# Reshaping a nanobody against a Snodgrassella barstar-domain protein

The surface our nanobody covered was a stretch of helices and adjoining loops, where acidic side chains lay among aromatic ones. It belonged to a barstar (barnase inhibitor) domain-containing protein from Snodgrassella. Every structure here was computed, and every verdict on binding is a prediction from the modelled interface, not a measurement.

The target: MELKTITLDLSNIKDLDSLYNELSLLFGFPDFCGKNVNALIDCMSGVRFPEEGMTKVNICRDECFMLEIKGLCDAPNEIKNTIIFVIECVNERYLIDKMNPAFLLHLIR

The starting nanobody: EVQLVESGGGLVQAGESLRLSCAASGSISSANMVGWYRQPPGKQREGVAAITSGGGPGYAESVKGRFAISKANAKNTVYLQMNSLRPEDTAVYYCKVRIRLRSYWGQGTQVTVSS

Numbering runs sequentially along each chain, not by an antibody scheme. At the start, the binder's CDR2 lay over target F32, N36, N38 and A39, while CDR3 reached target F49, E52 and the helix bearing R93 and D97. All replacements were in the binder, and each mutant was built on, and compared with, the best design so far.

## R100->H + L101->V

R100->H + L101->V, in CDR3, was predicted to be beneficial. H100 gave up the arginine's salt bridge to target D97 but rested against target I96 and D97. V101 kept most of the leucine's neighbours, target F49, R93, Y94 and D97, and added a backbone hydrogen bond to D97. Perhaps the shorter side chain let the loop settle closer. We kept both.

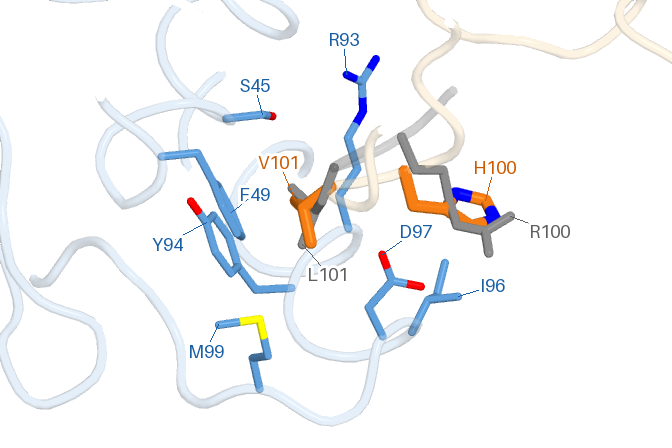
R100->H + L101->V near target F49, Y94, I96 and D97, with old side chains gray, new ones orange and target residues blue. Dashes in these pictures mark polar contacts in a single prediction; the description keeps to bonds found in a majority of the models.

## G58->R + I99->K

The prediction for G58->R + I99->K was deleterious. In CDR2, R58 leaned on target F32 and G34, which glycine had at most grazed, while K99 stayed marginal to target D97. Elsewhere, binder M33 lost target M54, and binder R102 approached target R61, a possible repulsion. We dropped the pair.

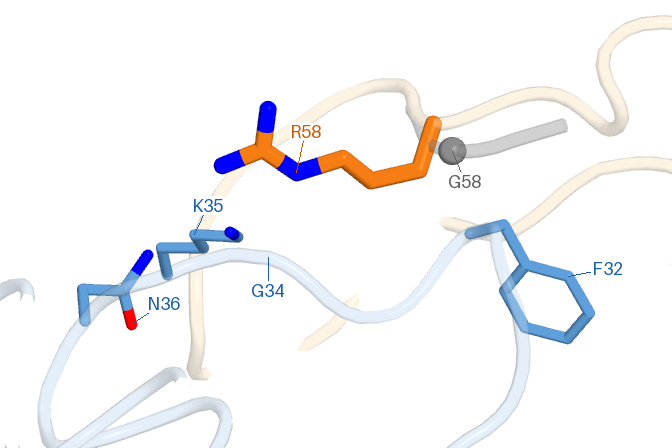
G58->R beside target F32, G34 and N36.

## M33->S + I99->F

M33->S + I99->F was predicted to be beneficial, and we carried it forward. In CDR1, serine traded the methionine's contact with target M54 for a hydrogen bond to target D42, and binder R98 gained a salt bridge to that same aspartate. F99 hardly met the target. Better polar pairing around D42 is a plausible explanation, though neither replacement was tested alone.

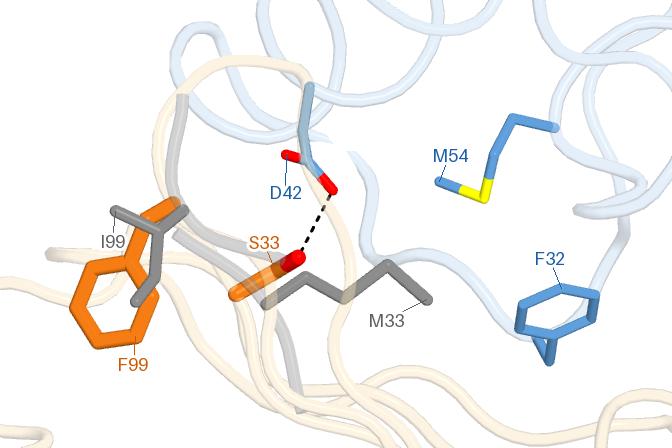
M33->S + I99->F with target F32, D42 and M54.

## S33->Y + V101->N

S33->Y + V101->N was predicted to be strongly deleterious and was discarded. The complex could not be modelled reliably, leaving no new contacts to read. Tyrosine may have crowded target D42, or asparagine may have been too polar for target F49 and Y94.

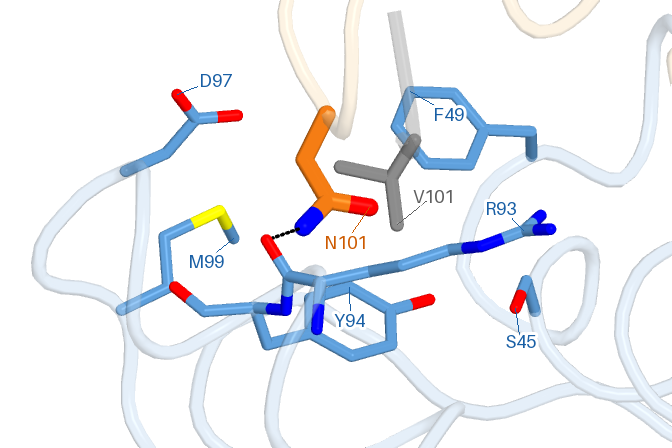
V101->N among target F49, R93, Y94 and D97.

## T52->F + H100->Y

For T52->F + H100->Y the prediction was neutral. In CDR2, F52 covered target A39 and D42 but lost the threonine's contact with target N38. Y100 reproduced the histidine's contacts with target R93, I96 and D97, suggesting that either ring would serve. We kept neither.

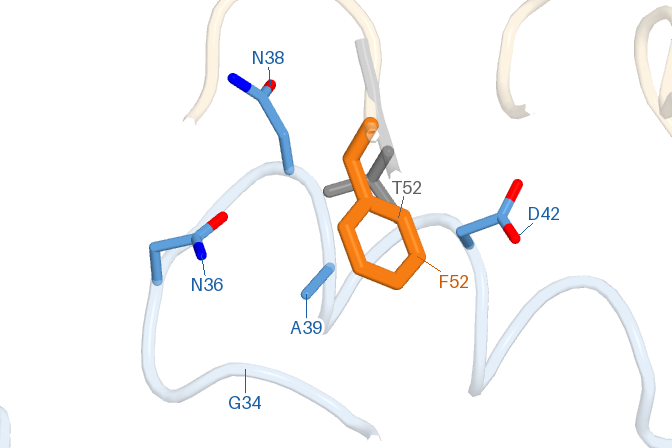
T52->F facing target N38, A39 and D42.

## S53->N + V101->I

S53->N + V101->I was predicted to be neutral and was set aside. Binder position 53 bonded to target N38 through backbone, which asparagine preserved. I101 retained the valine's contacts and also reached target M99, so there seemed to be room for an extra carbon, but no evident reward.

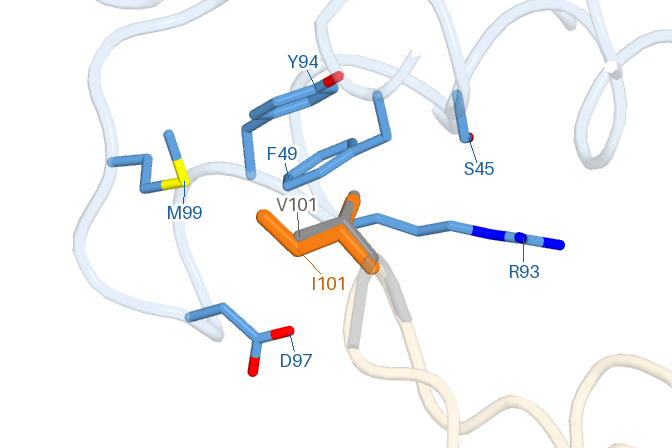
V101->I near target F49, Y94 and M99.

## G56->E + R102->I

The modelled effect of G56->E + R102->I was beneficial. In CDR2, E56 hydrogen-bonded to target N36, which glycine had only brushed. In CDR3, I102 replaced a largely idle arginine, lying against target F49 and D97 and making a backbone hydrogen bond to the latter. Engaging both ends of the site probably helped, and this became the best design so far.

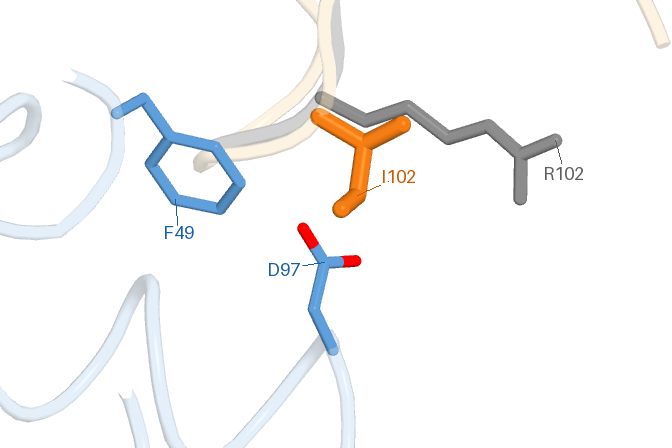
R102->I beside target F49 and D97.

## G58->A + K96->H

G58->A + K96->H was predicted to be strongly deleterious, so we left it behind. A58, like glycine, only skimmed target F32 and G34. In CDR3, H96 lost the lysine's salt bridge to target E52, and binder I102 slipped off target F49. A shorter, mostly uncharged histidine is a poor partner for glutamate, although the alanine may have contributed too.

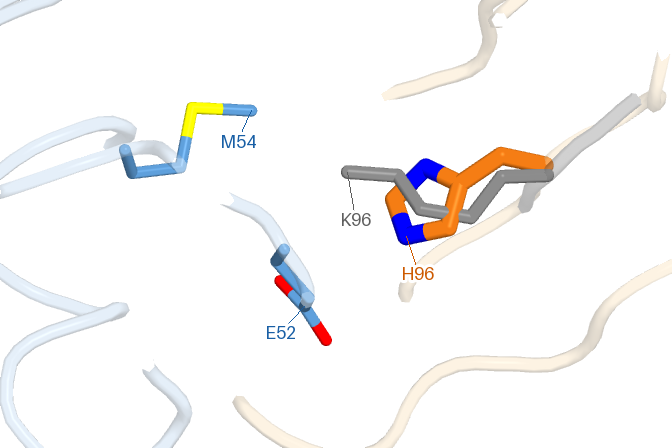
K96->H with target E52 and M54.

## S53->D + R98->K

With S53->D + R98->K, the predicted effect was neutral. D53 exchanged the serine's hydrogen bonds to target D42 for a backbone bond to target N38. In CDR3, K98 kept the arginine's salt bridge to target E52 and added one to D42, so lysine apparently could do the same job. We stayed with serine and arginine.

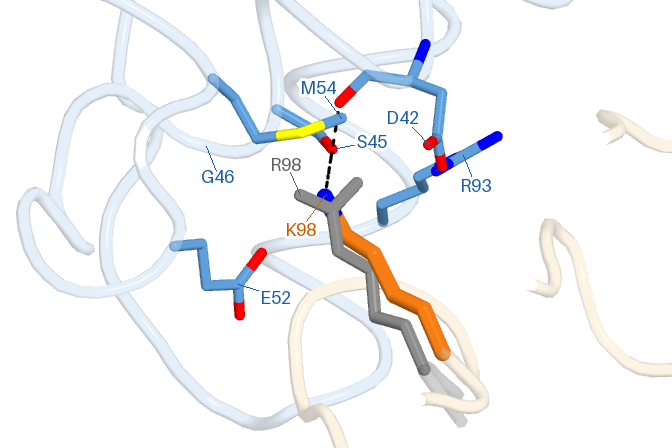
R98->K among target D42, S45, E52 and R93.

## T52->L + S53->W

T52->L + S53->W was predicted to be strongly deleterious and went no further. L52 sat more firmly than threonine on target A39 and D42. W53 reached target N38 and I41 but gave up the serine's side-chain bond to D42. Other mutants lost that bond harmlessly, so the contacts did not explain a drop this large.

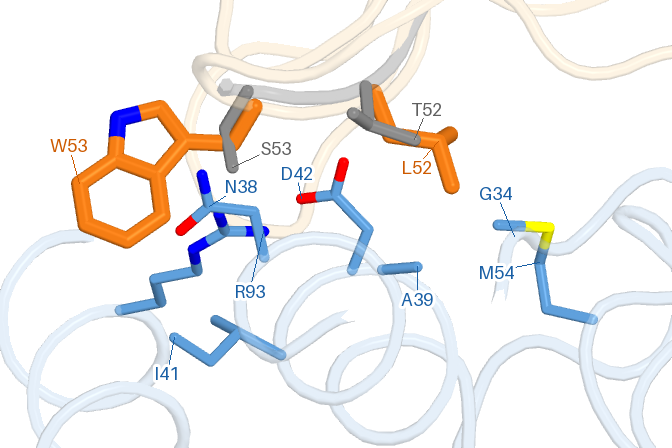
T52->L + S53->W near target N38, A39, I41 and D42.

## N32->W + S53->Y

N32->W + S53->Y came out neutral in the prediction. In CDR1, W32 extended the asparagine's contact with target R93 across target N38, I41 and D42. Y53 bonded through backbone to N38 instead of D42, and binder I102 lost target F49. Covering more surface brought no net gain, and we retained neither.

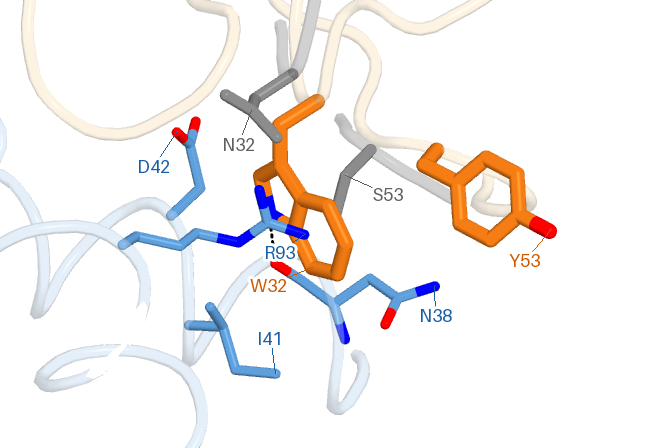
N32->W + S53->Y with target N38, I41, D42 and R93.

## T52->F + S53->E + P57->K

T52->F + S53->E + P57->K was predicted to be beneficial, and all three were adopted. F52 lay across target N38, A39 and D42, which threonine had by then only skirted. E53 left D42 for N38 and formed a salt bridge with target R93, while binder E56 gained a hydrogen bond to N38. Position 57 had no stable contact before or after. Since F52 had appeared in a neutral mutant, the gain may have depended on its neighbours.

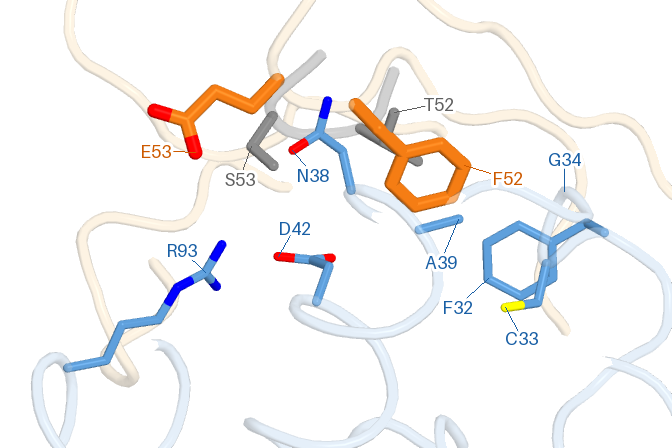
T52->F + S53->E against target N38, A39, D42 and R93.

## F52->W + E53->L

A neutral outcome was predicted for F52->W + E53->L. The larger ring spread onto target C33 and G34 and hydrogen-bonded to target D42, whereas L53 lost the bridge to target R93 and nearly all contact with target N38. Gain and loss may have cancelled. We kept F52 and E53.

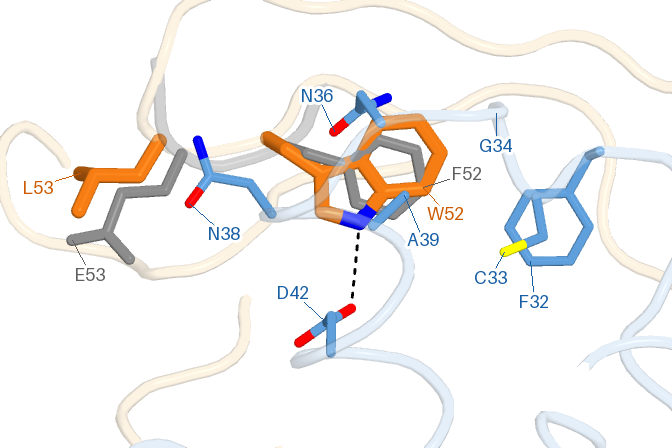
F52->W + E53->L near target C33, G34, N38 and D42.

## A50->V + V101->F

A50->V + V101->F was predicted to be strongly deleterious and was rejected. In CDR2, V50 touched target F32 just as alanine had. F101 additionally reached target S45 and M99 but lost the backbone bond to target D97, and both binder K96 and R98 lost their salt bridges to target E52. The bulky ring may have displaced CDR3.

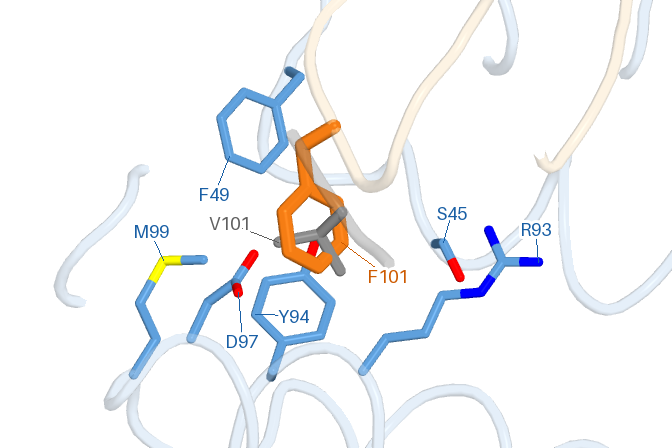
V101->F among target S45, F49, Y94, D97 and M99.

## V101->I + I102->R

The forecast for V101->I + I102->R was neutral, and neither was kept. I101 again added target M99. R102 still touched target D97 but lost the backbone bond to it, along with target F49, and binder E53 lost its bridge to target R93. Isoleucine at 102 therefore seemed dispensable in this setting.

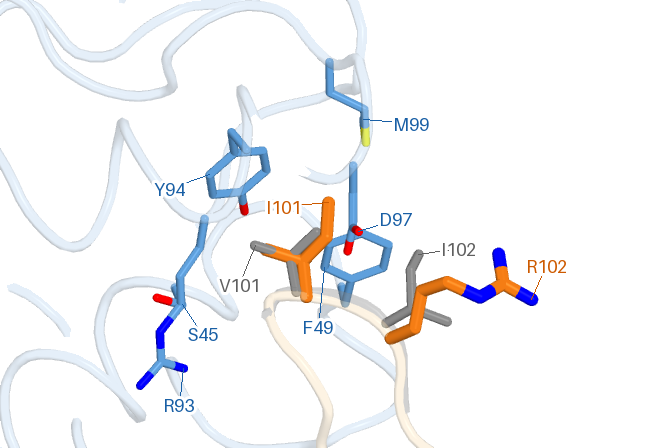
V101->I + I102->R with target F49, D97 and M99.

## E53->R + E56->G

E53->R + E56->G was predicted to be deleterious. R53 kept the backbone bond to target N38 but could not pair with the positive target R93. G56 surrendered the glutamate's hold on target N36 and N38. Because the R93 bridge had been lost in neutral mutants, position 56 was the likelier cause, though not an isolated one. Both glutamates stayed.

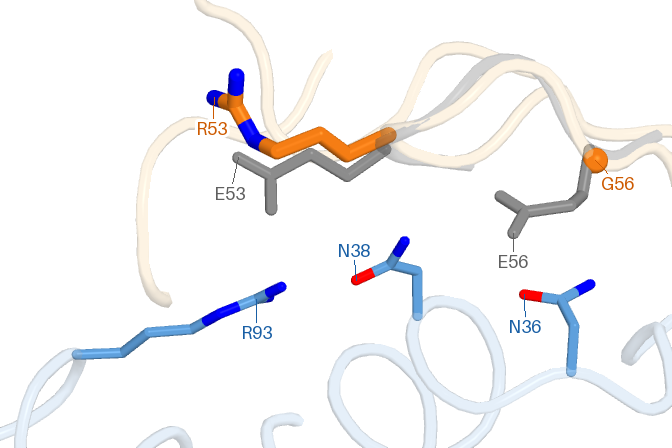
E53->R + E56->G beside target N36, N38 and R93.

## R98->S + F99->Q

R98->S + F99->Q was predicted to be strongly deleterious, and we discarded it. Short, uncharged S98 could not replace the arginine's salt bridges to target D42 and E52. Q99 remained as peripheral to target D97 as phenylalanine had been, which pointed to the missing charge as the main cost.

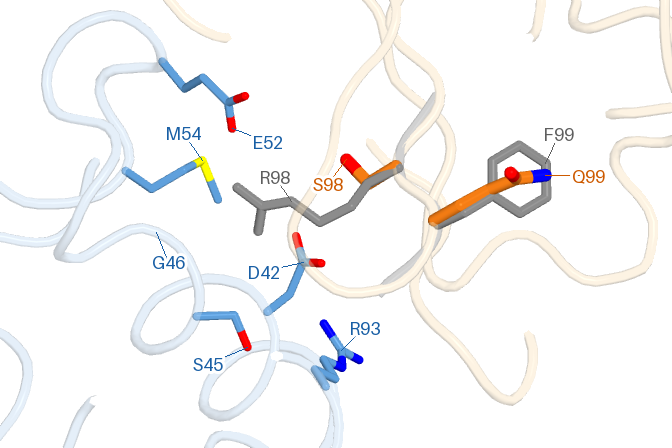
R98->S + F99->Q near target D42, E52 and R93.

## S29->A + S30->G

S29->A + S30->G, in CDR1, was predicted to be neutral. Neither position held a lasting contact with the target before or after, which probably explains the indifference. The serines remained.

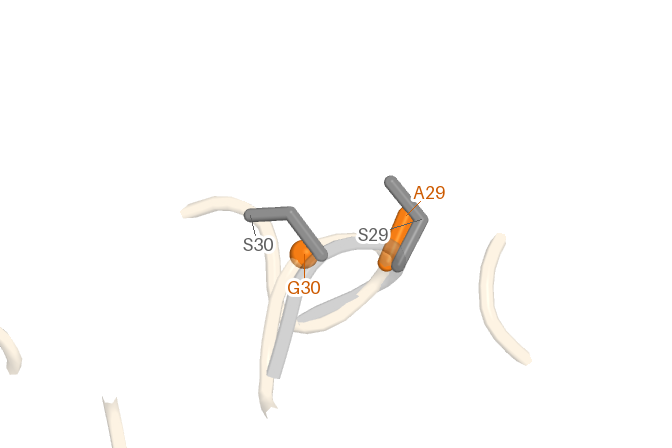
S29->A + S30->G, with no target residue near enough to draw.

## G58->K + R98->A

For G58->K + R98->A the prediction was strongly deleterious, and it was not pursued. No trustworthy arrangement of the complex emerged. Alanine removed the charge that had paired with target D42 and E52, while lysine added bulk near target F32 and G34. Either could have been responsible.

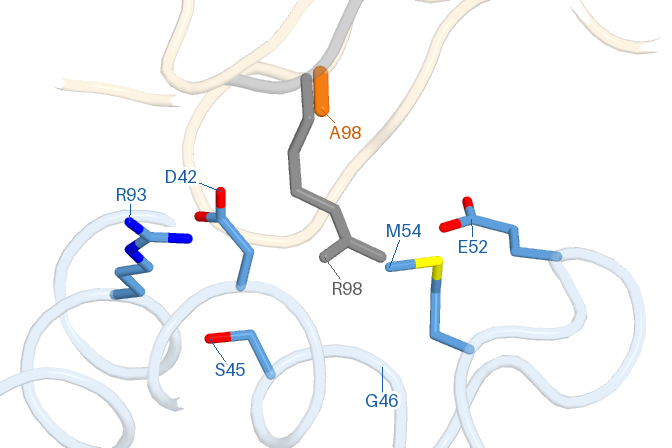
R98->A with target D42, E52 and R93.

## The resulting nanobody

The best design overall came from T52->F + S53->E + P57->K: EVQLVESGGGLVQAGESLRLSCAASGSISSANSVGWYRQPPGKQREGVAAIFEGGEKGYAESVKGRFAISKANAKNTVYLQMNSLRPEDTAVYYCKVRFHVISYWGQGTQVTVSS

It also carried M33->S + G56->E + I99->F + R100->H + L101->V + R102->I. Its modelled interface was confident, and it was predicted to bind far better than the start.

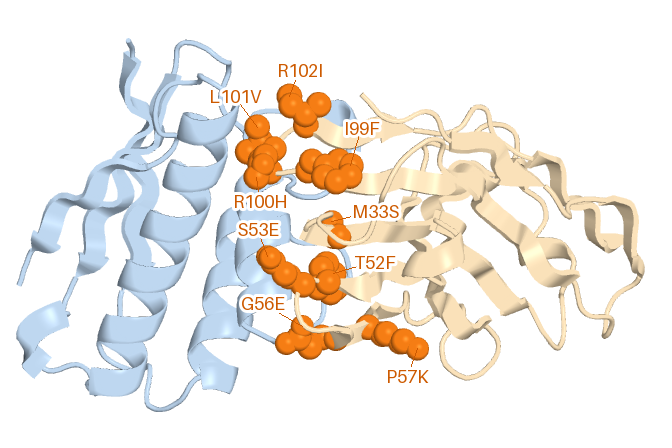
The final complex, with the target pale blue, the binder pale orange and side chains changed from the start as orange spheres.

## What this target wanted

The predictions favored long, positive side chains at binder positions 96 and 98, facing target E52 and D42, with lysine or arginine serving at 98. They favored valine or isoleucine at 101, against target F49 and Y94, with a backbone bond to target D97 and a ring at 100 beside it. In CDR2 they favored an aromatic residue at 52 over target A39 and glutamate at 56 toward target N36 and N38. A small hydrogen-bonding residue at 33 suited target D42, while positions 53 and 102 were more forgiving.

The predictions argued against removing the charge at 96 or 98, putting phenylalanine or asparagine at 101, tyrosine at 33 or leucine and tryptophan together at 52 and 53, and replacing glycine 58. Each warning came from combined replacements, so individual blame remained an inference.